# Mutating an antibody Fv against a DUF4160 domain-containing protein

The target is a DUF4160 domain-containing protein: MGKLVQIGNIIIRVYANDHLPPHFHIITPDADALVDIATLEILKGKLPRKAEEAALEWAAQNRKLIAAEWNRTNPRFPIA

The starting Fv, numbered sequentially along each chain: VH: QVQLQESGPGLVKPSETLSLTCTVSGFSVSDDDWHWVRQAPGKGLEWLGVIDLNGRTTYNTPFTSRLTISVDTSKNQFSLKLSSVTAADTAVYYCARSGVDALDHWGQGTLVTVSS VL: EIVLTQSPDFQSVTPKEKVTITCRASQSVEELLHWYQQKPDQSPKLLIKHASLLISGIPSRFSGSGSGTDFTLTINSLEAEDAATYYCQQSKTDLWTFGQGTKLEIK

Co-folded model of the target and the binder:
Amino acid sequence: MGKLVQIGNIIIRVYANDHLPPHFHIITPDADALVDIATLEILKGKLPRKAEEAALEWAAQNRKLIAAEWNRTNPRFPIA
Amino acid sequence: QVQLQESGPGLVKPSETLSLTCTVSGFSVSDDDWHWVRQAPGKGLEWLGVIDLNGRTTYNTPFTSRLTISVDTSKNQFSLKLSSVTAADTAVYYCARSGVDALDHWGQGTLVTVSS
Amino acid sequence: EIVLTQSPDFQSVTPKEKVTITCRASQSVEELLHWYQQKPDQSPKLLIKHASLLISGIPSRFSGSGSGTDFTLTINSLEAEDAATYYCQQSKTDLWTFGQGTKLEIK
């Protein structure tokens, strides 16, 4: 499935066979963003400030979970 | 408030180059991905291509040799050039925006007719 | 290239009925499938992104479901203003594609 968590109306997930660099998606009703797993920097998209803060705070505390799900769904491009 | 507005000639002769500009307000063209989509009269939507926030372009397969999408950041615009047009290129042309995935903002569309 | 095939091509519908439109992808797009409404002589409007996420301002009678290859747009109690052509679109690959469209008309 690739879905990692839902925080209110914020969905954090990965997709299978996705492109590099390793990243996850933050999805809200009105805005989406791609975030680099290694750096937690936004690669593409813009989010409302509160959604960004909540999602990145969760991501910072769950890096291993995110990396494991990326590796499971993107076995061609594993994170060490 | 984001607005997209297409502009350009409504009539283009066969074999010439169709040239359209999309003027963006409310967002910077440097921050998002910018698409062209067209719709021939009575037909469905056809995705033409995109220029991403890094200036990389991706074009739909039938258009790879004829289509150029570019950005002018000083005017906050992006443009389409489609060379060697025929009557089959007659369509309403839409500019559109995406951040990551879906096309969440669209221009009003402009009809371009290819005719002698 | 991922081909999206919508069904039906055309449907004549009565107000207050439930309407179901399907979109089938030639290969998995996961949840990266989006729905647009285009009323006559208007630009398309995004209704639903990521298969099931309703865009702000879109009436709750619209809903979407599905993942992988099979997707459904549902209008739970059709209103006259819903007469339009509906398109699905995938963003799983770099070459975005639209379905051929489904036209809904009022009987």
């Amino acid at each position: 499935m690739g879905k990692l968590v839902q925080i209110g109306n914020i969905i954090i997930r990965v997709y299978a066979n996705d492109h590099l660099p390793p990243h996850f998606h933050i999805i809200t009703p009105d805005a989406d963003a791609l975030v680099d797993i290694a750096t937690l920097e936004i690669l593409k998209g813009k989010l409302p400030r509160k959604a960004e803060e909540a999602a990145l705070e969760w991501a910072a505390q769950n890096r291993k979970l995110i990396a494991a799900e990326w590796n499971r769904t993107n076995p061609r491009f594993p994170i060490a | 408030q984001v607005q997209l507005q297409e502009s350009g000639p409504g009539l283009v002769k066969p074999s010439e180059t169709l040239s359209l500009t999309c003027t963006v307000s409310g967002f910077s063209v440097s921050d998002d991905d910018w698409h062209w989509v067209r719709q021939a009269p009575g037909k469905g939507l056809e995705w033409l291509g995109v220029i991403d926030l890094n200036g990389r372009t991706t074009y739909n397969t039938p258009f790879t040799s004829r289509l150029t999408i570019s950005v002018d950041t000083s005017k906050n615009q992006f443009s389409l050039k489609l060379s060697s047009v025929t009557a089959a290129d007659t369509a309403v042309y839409y500019c559109a925006r995406s951040g990551v995935d879906a096309l969440d903002h669209w221009g009003q569309g402009t009809l371009v007719t290819v005719s002698s | 290239e991922i081909v999206l095939t919508q069904s039906p091509d055309f449907q004549s519908v009565t107000p207050k009925e439930k309407v179901t439109i399907t979109c089938r992808a030639s290969q998995s797009v996961e949840e990266l499938l989006h729905w647009y409404q285009q009323k006559p002589d208007q630009s398309p409007k995004l209704l639903i992104k990521h298969a099931s996420l309703l865009i702000s301002g879109i009436p709750s009678r619209f809903s979407g479901s599905g993942s992988g290859t099979d997707f459904t747009l549902t209008i739970n109690s059709l209103e006259a203003e819903d007469a339009a052509t509906y398109y699905c679109q995938q963003s799983k690959t770099d070459l975005w594609t639209f379905g051929q469209g489904t036209k809904l008309e009022i009987k």

All structures here are computer models, and the effects on binding are predicted from them rather than measured.

## CDR-H1 and target Lys46

Q: Is glutamate in place of VH Asp31 likely to make the binder stickier?

A: No, binding is likely about unchanged. Aspartate rests against target Lys46 and forms a salt bridge with it. The longer glutamate loses the packing but keeps the charge pair, which seems to matter more. Aspartate stays.

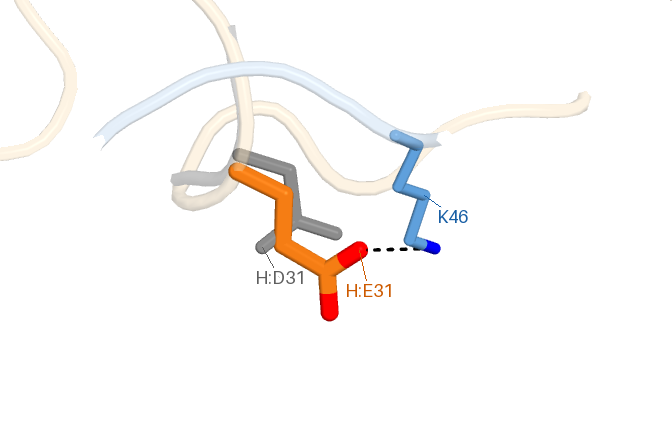
Glutamate (orange) in place of VH Asp31 (gray), beside target Lys46 (blue). Each close-up shows one of several predicted models, with close polar atoms joined by dashes; a bond that most other predictions lack is treated as absent in the text.

Q: Tyrosine in place of VH Asp31: keep or toss?

A: Toss; predicted binding worsens sharply. The mutant has no reliable modelled pose, so its contacts are unknown. A bulky, neutral ring cannot replace the salt bridge to target Lys46 and may be hard to accommodate.

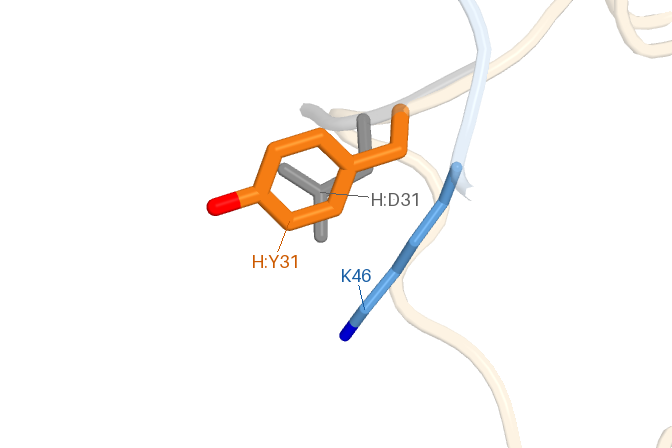
Tyrosine in place of VH Asp31, with target Lys46.

## CDR-H3 and the surrounding loops

Q: What happens to binding with asparagine in place of VH Gly99 in CDR-H3 and proline in place of VL Glu31 in CDR-L1?

A: It likely goes down. Glycine only grazes the target, whereas asparagine hydrogen-bonds to the backbone of target Asp32. Proline lies against target Arg13 and Tyr15 but gives up glutamate's salt bridge to Arg13, and packing elsewhere on target Lys44 and Tyr15 is lost. These losses may outweigh the new bond, though neither mutation can be blamed alone.

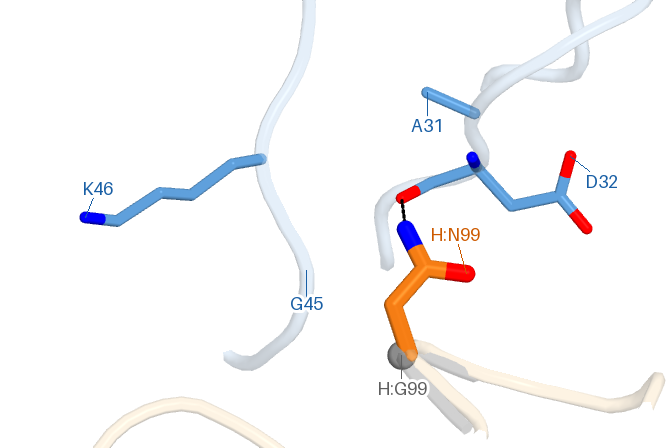
Asparagine in place of VH Gly99, with target Ala31, Asp32, Gly45 and Lys46.

Q: Does the binder stick better with tryptophan in place of VL Glu31 and tyrosine in place of VL Leu32 in CDR-L1, plus arginine in place of VL Ser56 in CDR-L2?

A: No, predicted binding is far worse, and no dependable pose emerges. The original residues supply a salt bridge to target Arg13, packing against Tyr15 and a hydrogen bond to Asp30. Enlarging all three may disrupt that fit.

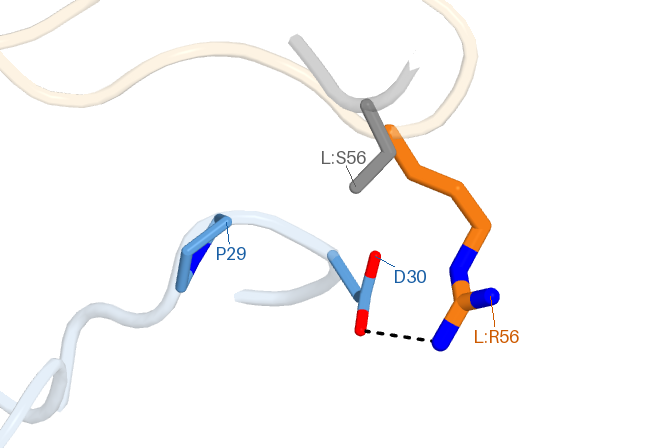
Arginine in place of VL Ser56, with target Pro29 and Asp30.

Q: Is glycine in place of VH Asp101, in CDR-H3, likely to make the binder stickier?

A: No, likely much less sticky. Aspartate sits near the like charge of target Asp32, so removing it looks attractive, yet the mutant cannot be placed with confidence. Glycine may leave the loop too flexible.

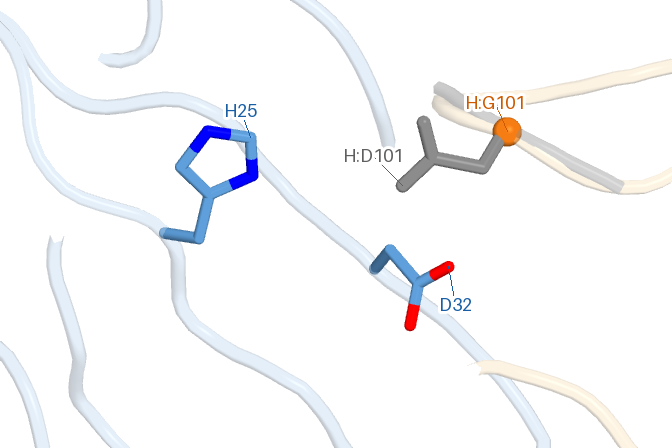
Glycine in place of VH Asp101, with target His25 and Asp32.

Q: Glutamine in place of VH Asp31, back in CDR-H1: keep or toss?

A: Toss; predicted binding worsens. The salt bridge to target Lys46 becomes a hydrogen bond, and VL Glu30 loses its packing against target Ala16. Since the similarly sized glutamate is tolerated, the missing charge is a plausible cause.

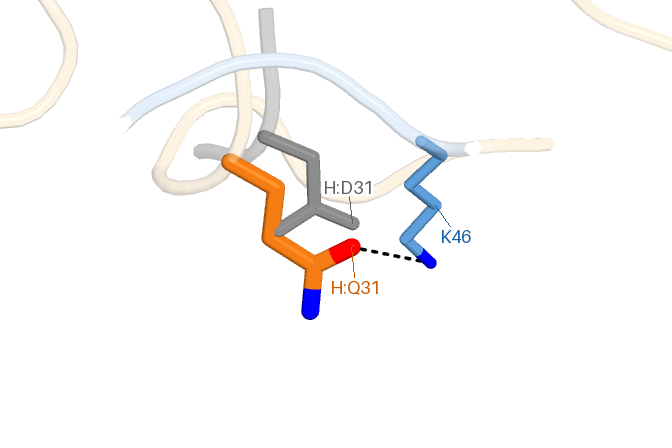
Glutamine in place of VH Asp31, with target Lys46.

Q: What happens to binding with glutamine in place of VH Gly99?

A: It likely goes up. Where glycine merely brushes target Lys44 and Gly45, glutamine lies against target Ala31 and hydrogen-bonds to the backbones of Asp32 and Lys46. Its long amide side chain appears to bridge two stretches of the target, outweighing the packing that VH Asp33 loses on target Lys44. This becomes the best design so far.

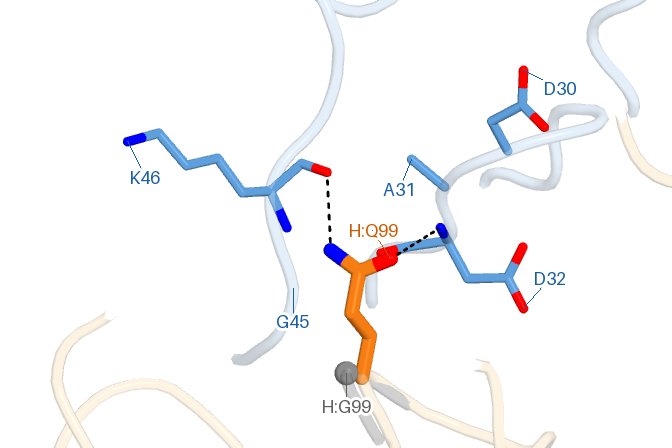
Glutamine in place of VH Gly99, with target Ala31, Asp32 and Lys46.

## The VL loops near target Pro29 and Tyr15

Q: Does glutamine in place of VL Leu54, in CDR-L2, make the binder stick better?

A: No, predicted binding stays roughly where it was. Either residue only skims target Pro29, while neighboring VL Leu53 shifts its packing from target Ile11 to Pro29. The mutant is set aside.

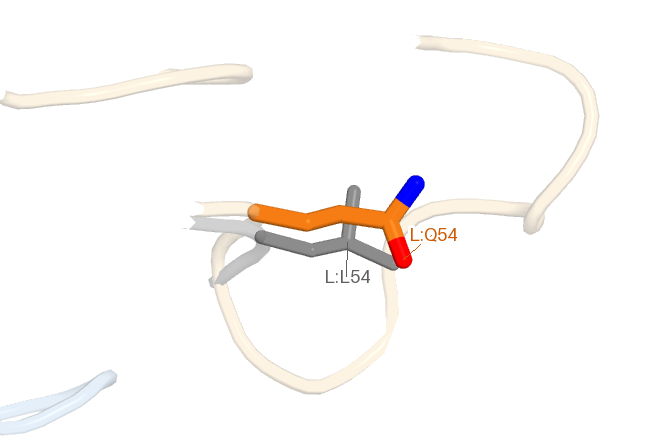
Glutamine in place of VL Leu54, with no target residue near enough to draw.

Q: Is tryptophan in place of VL Leu32 likely to make the binder stickier?

A: No, likely far less sticky. Leucine sits against target Tyr15, and the mutant yields no trustworthy pose. There may be too little room for tryptophan's double ring.

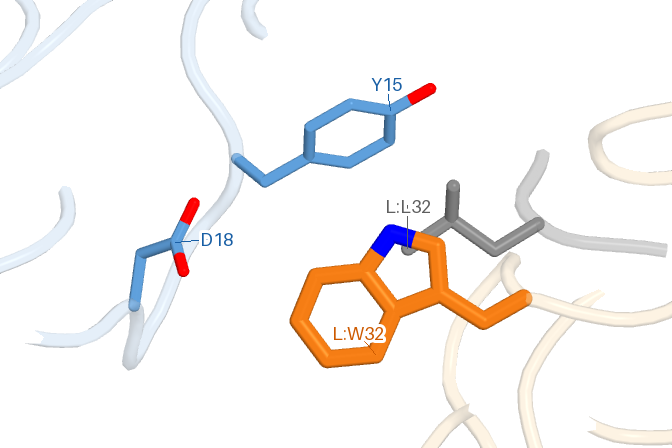
Tryptophan in place of VL Leu32, with target Tyr15 and Asp18.

## Around target Lys44 and Ala16

Q: Phenylalanine in place of VH Leu53 in CDR-H2, with tyrosine in place of VH Asp101: keep or toss?

A: Toss; predicted binding worsens. Phenylalanine meets target Lys44 as leucine does, while tyrosine removes the like charge near target Asp32 and leans on Tyr15 and His25. VL gains some contacts too, but VH Val100 loses target Lys44 and VL Leu53 loses target Ile11. These mixed changes do not clearly explain the decline.

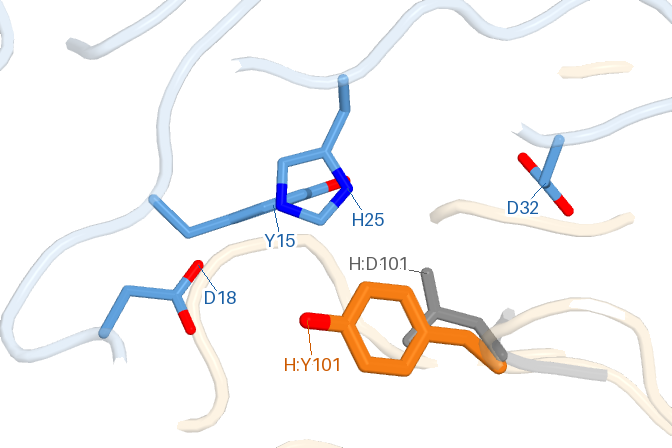
Tyrosine in place of VH Asp101, with target Tyr15, Asp18, His25 and Asp32.

Q: What happens to binding with arginine in place of both VH Leu53 and VL Ser56, and lysine in place of VL Glu30 in CDR-L1?

A: It likely drops steeply, with no convincing pose. Originally, leucine touches target Lys44, serine hydrogen-bonds to target Asp30, and glutamate engages target Tyr15 and Ala16. Arginine could repel Lys44, but the mutations' effects cannot be separated.

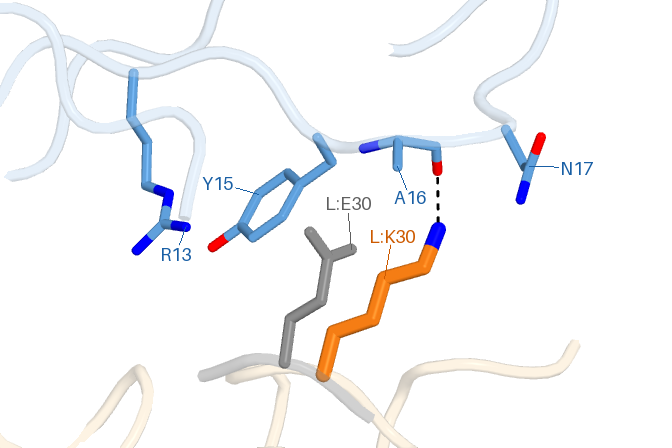
Lysine in place of VL Glu30, with target Arg13, Tyr15, Ala16 and Asn17.

Q: Does isoleucine in place of VH Val100, in CDR-H3, make the binder stick better?

A: No, predicted binding is about the same. Both branched, hydrophobic side chains nestle against target Asp32, Ala33, Leu34 and Lys44, so the extra carbon seems to add little. Valine stays.

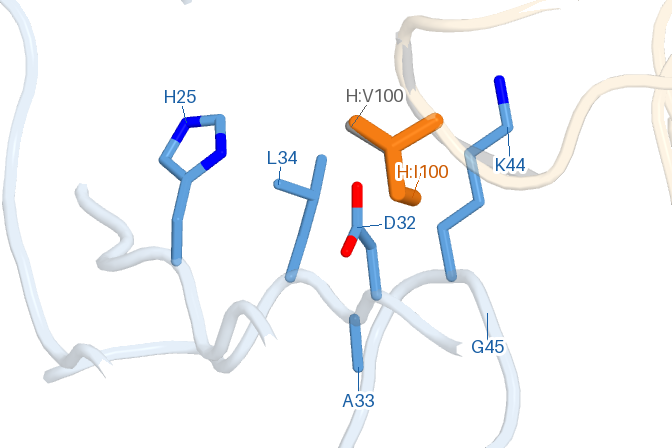
Isoleucine in place of VH Val100, with target Asp32, Ala33, Leu34 and Lys44.

Q: Is arginine in place of VL Glu30 likely to make the binder stickier?

A: No, likely much less sticky. Arginine keeps the contacts with target Ala16, adding a hydrogen bond to the Asn17 backbone and a salt bridge to Asp18. However, it leaves target Tyr15, VL Lys92 loses its hydrogen bond to target Ala16, and VH Val100 parts from target Lys44. The new bonds may come at the expense of the wider fit, though the contacts hardly explain so large a fall.

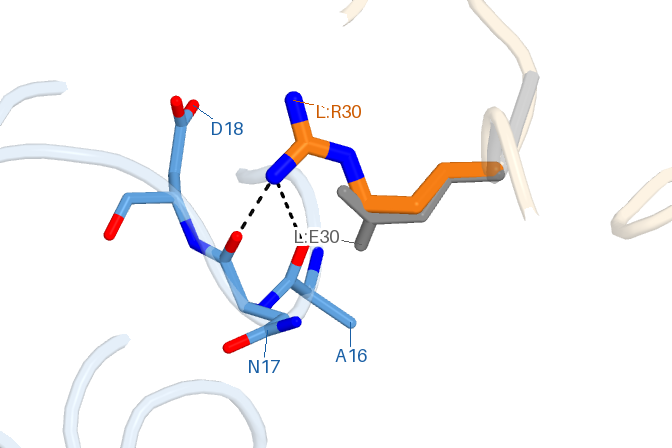
Arginine in place of VL Glu30, with target Ala16, Asn17 and Asp18, and the old binder laid onto the new pose.

## CDR-H3 and CDR-L2 around target Asp32

Q: Phenylalanine in place of VH Leu53, lysine in place of VH Asp101 and valine in place of VL Ile55 in CDR-L2: keep or toss?

A: Toss; predicted binding worsens. Lysine could in principle pair with target Asp32, but hardly reaches it. Phenylalanine maintains contact with target Lys44, and valine remains peripheral. Hydrogen bonds around target Pro29 and Asp30 rearrange, leaving no single clear cause.

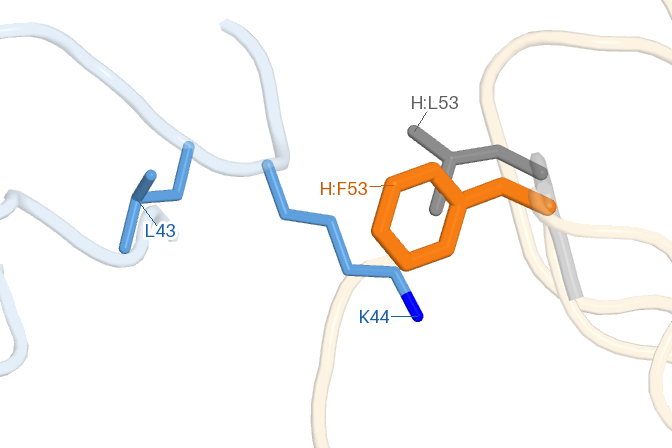
Phenylalanine in place of VH Leu53, with target Leu43 and Lys44.

Q: What happens to binding with threonine in place of VH Asp101 and valine in place of VL Ile55?

A: It likely goes up. Threonine replaces the like-charge encounter with a hydrogen bond to target Asp32, while valine, like isoleucine, only grazes target Pro29 and Asp30. VL also gains contacts with target Tyr15, Thr28 and Ala31, although VH Val100 loses target Lys44. Threonine may ease repulsion without loosening the loop, but the gain belongs to the pair. Both join the best design so far.

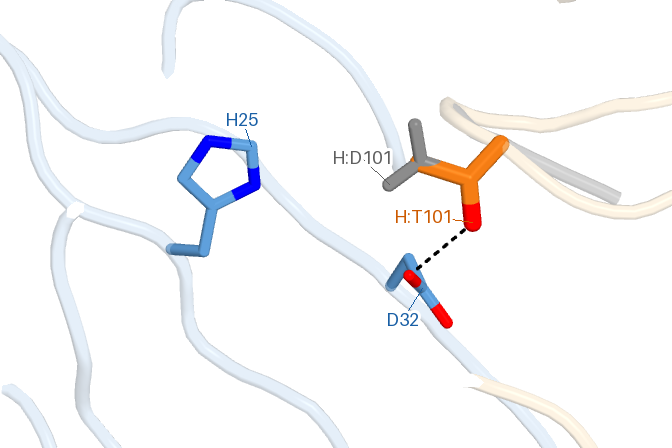
Threonine in place of VH Asp101, with target His25 and Asp32.

Q: Does the binder stick better with aspartate in place of VH Ala102 in CDR-H3, glutamine in place of VL Leu54 and isoleucine in place of VL Leu95 in CDR-L3?

A: Yes, predicted binding improves, though the contacts do not explain why. Alanine has no lasting target contact, and aspartate brings a like charge near target Asp32. Glutamine only skims target Pro29, and neither residue at VL 95 steadily touches the target. VH Asp31 even loses its salt bridge to target Lys46. All three mutations carry forward.

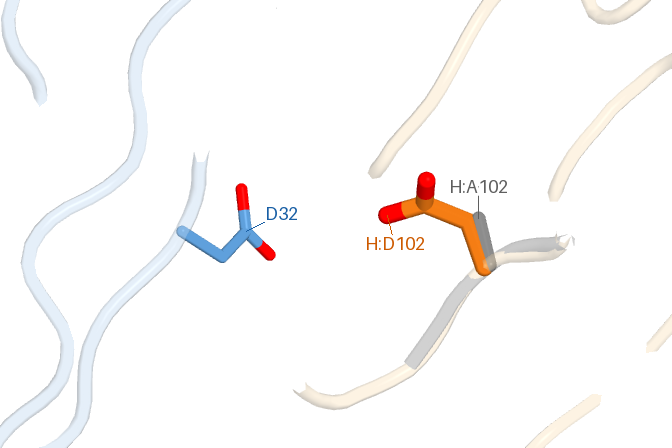
Aspartate in place of VH Ala102, with target Asp32.

Q: Are glutamate in place of VH Gln99 and phenylalanine in place of VH Leu103, both in CDR-H3, likely to make the binder stickier?

A: No, likely less sticky. Glutamate keeps the hydrogen bonds to the target backbone but shifts its packing from target Ala31 to Gly45, and VL loses some packing on target Tyr15 and Ile27. Neither residue at VH 103 makes steady contact. Extra negative charge near target Asp32, or a loop reshaped by phenylalanine, could be responsible.

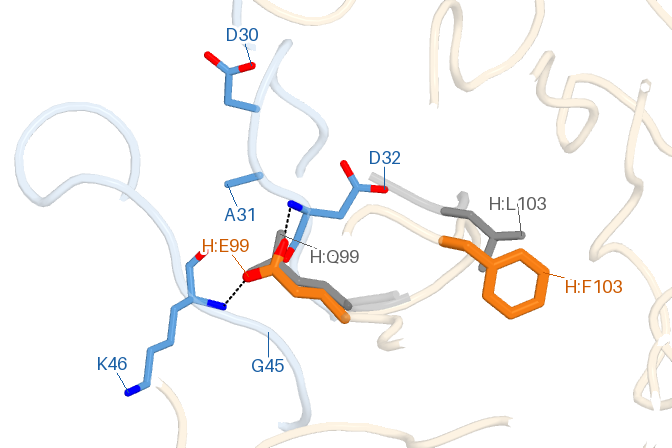
Glutamate in place of VH Gln99 and phenylalanine in place of VH Leu103, with target Ala31, Asp32, Gly45 and Lys46.

Q: Glutamate in place of VH Asp102: keep or toss?

A: Toss; predicted binding worsens. Both acids sit near target Asp32. VL Lys49 regains a hydrogen bond to the backbone of target Pro29, but VL His50 and Leu53 lose packing on target Tyr15 and Ile27, respectively. With charge unchanged, the extra length may be disturbing the fit.

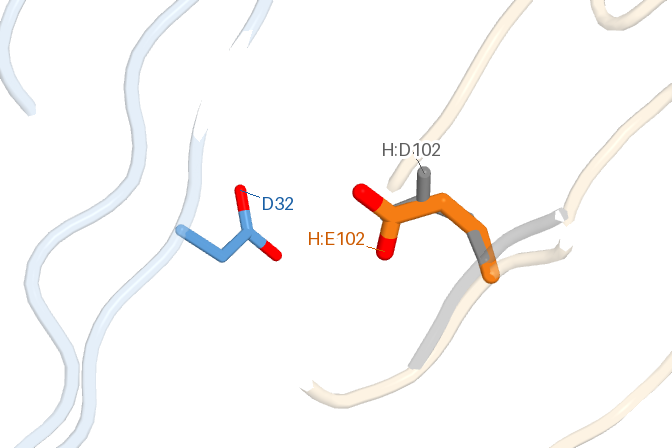
Glutamate in place of VH Asp102, with target Asp32.

## The whole interface

The best design overall carries VH Gln99, Thr101 and Asp102 with VL Gln54, Val55 and Ile95. Its interface is confidently modelled, and it is predicted to bind far better than the starting Fv.

Its sequence: VH: QVQLQESGPGLVKPSETLSLTCTVSGFSVSDDDWHWVRQAPGKGLEWLGVIDLNGRTTYNTPFTSRLTISVDTSKNQFSLKLSSVTAADTAVYYCARSQVTDLDHWGQGTLVTVSS VL: EIVLTQSPDFQSVTPKEKVTITCRASQSVEELLHWYQQKPDQSPKLLIKHASLQVSGIPSRFSGSGSGTDFTLTINSLEAEDAATYYCQQSKTDIWTFGQGTKLEIK

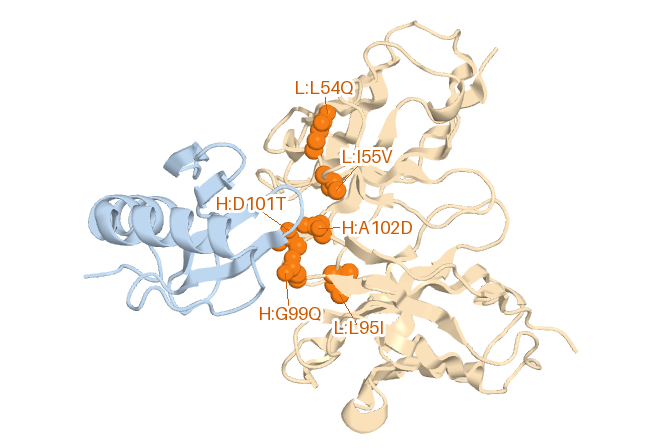
The final complex, with the target pale blue, the binder pale orange and side chains that differ from the start as orange spheres.

On the VH side, the predictions favor a CDR-H3 fitted to the target strand from Ala31 to Leu34. That means a long, neutral amide at VH 99 to reach the backbone, and valine or isoleucine at VH 100 for packing. Small, polar threonine at VH 101 and aspartate at VH 102 are favored too, though both arrive alongside other mutations. VH Asp33 and Leu53 meet target Lys44 with charge and hydrophobic contact. An acid is preferred at VH 31 in the starting design, but its salt bridge is absent from the final one.

On the VL side, the favored design pairs Glu31 with target Arg13 and framework Lys49 with target Asp32. VL Leu32, His50 and Leu53 cover the hydrophobic surface of target Ile11, Tyr15, Ile27 and Pro29. VL Glu30 and Lys92 hydrogen-bond to the backbone of target Ala16, and VL Ser56 to target Asp30.

The predictions argue against glycine at VH 101, tyrosine or glutamine at VH 31, glutamate at VH 102, tryptophan at VL 32 and arginine at VL 30. Combinations that add several bulky or positive side chains also fare poorly.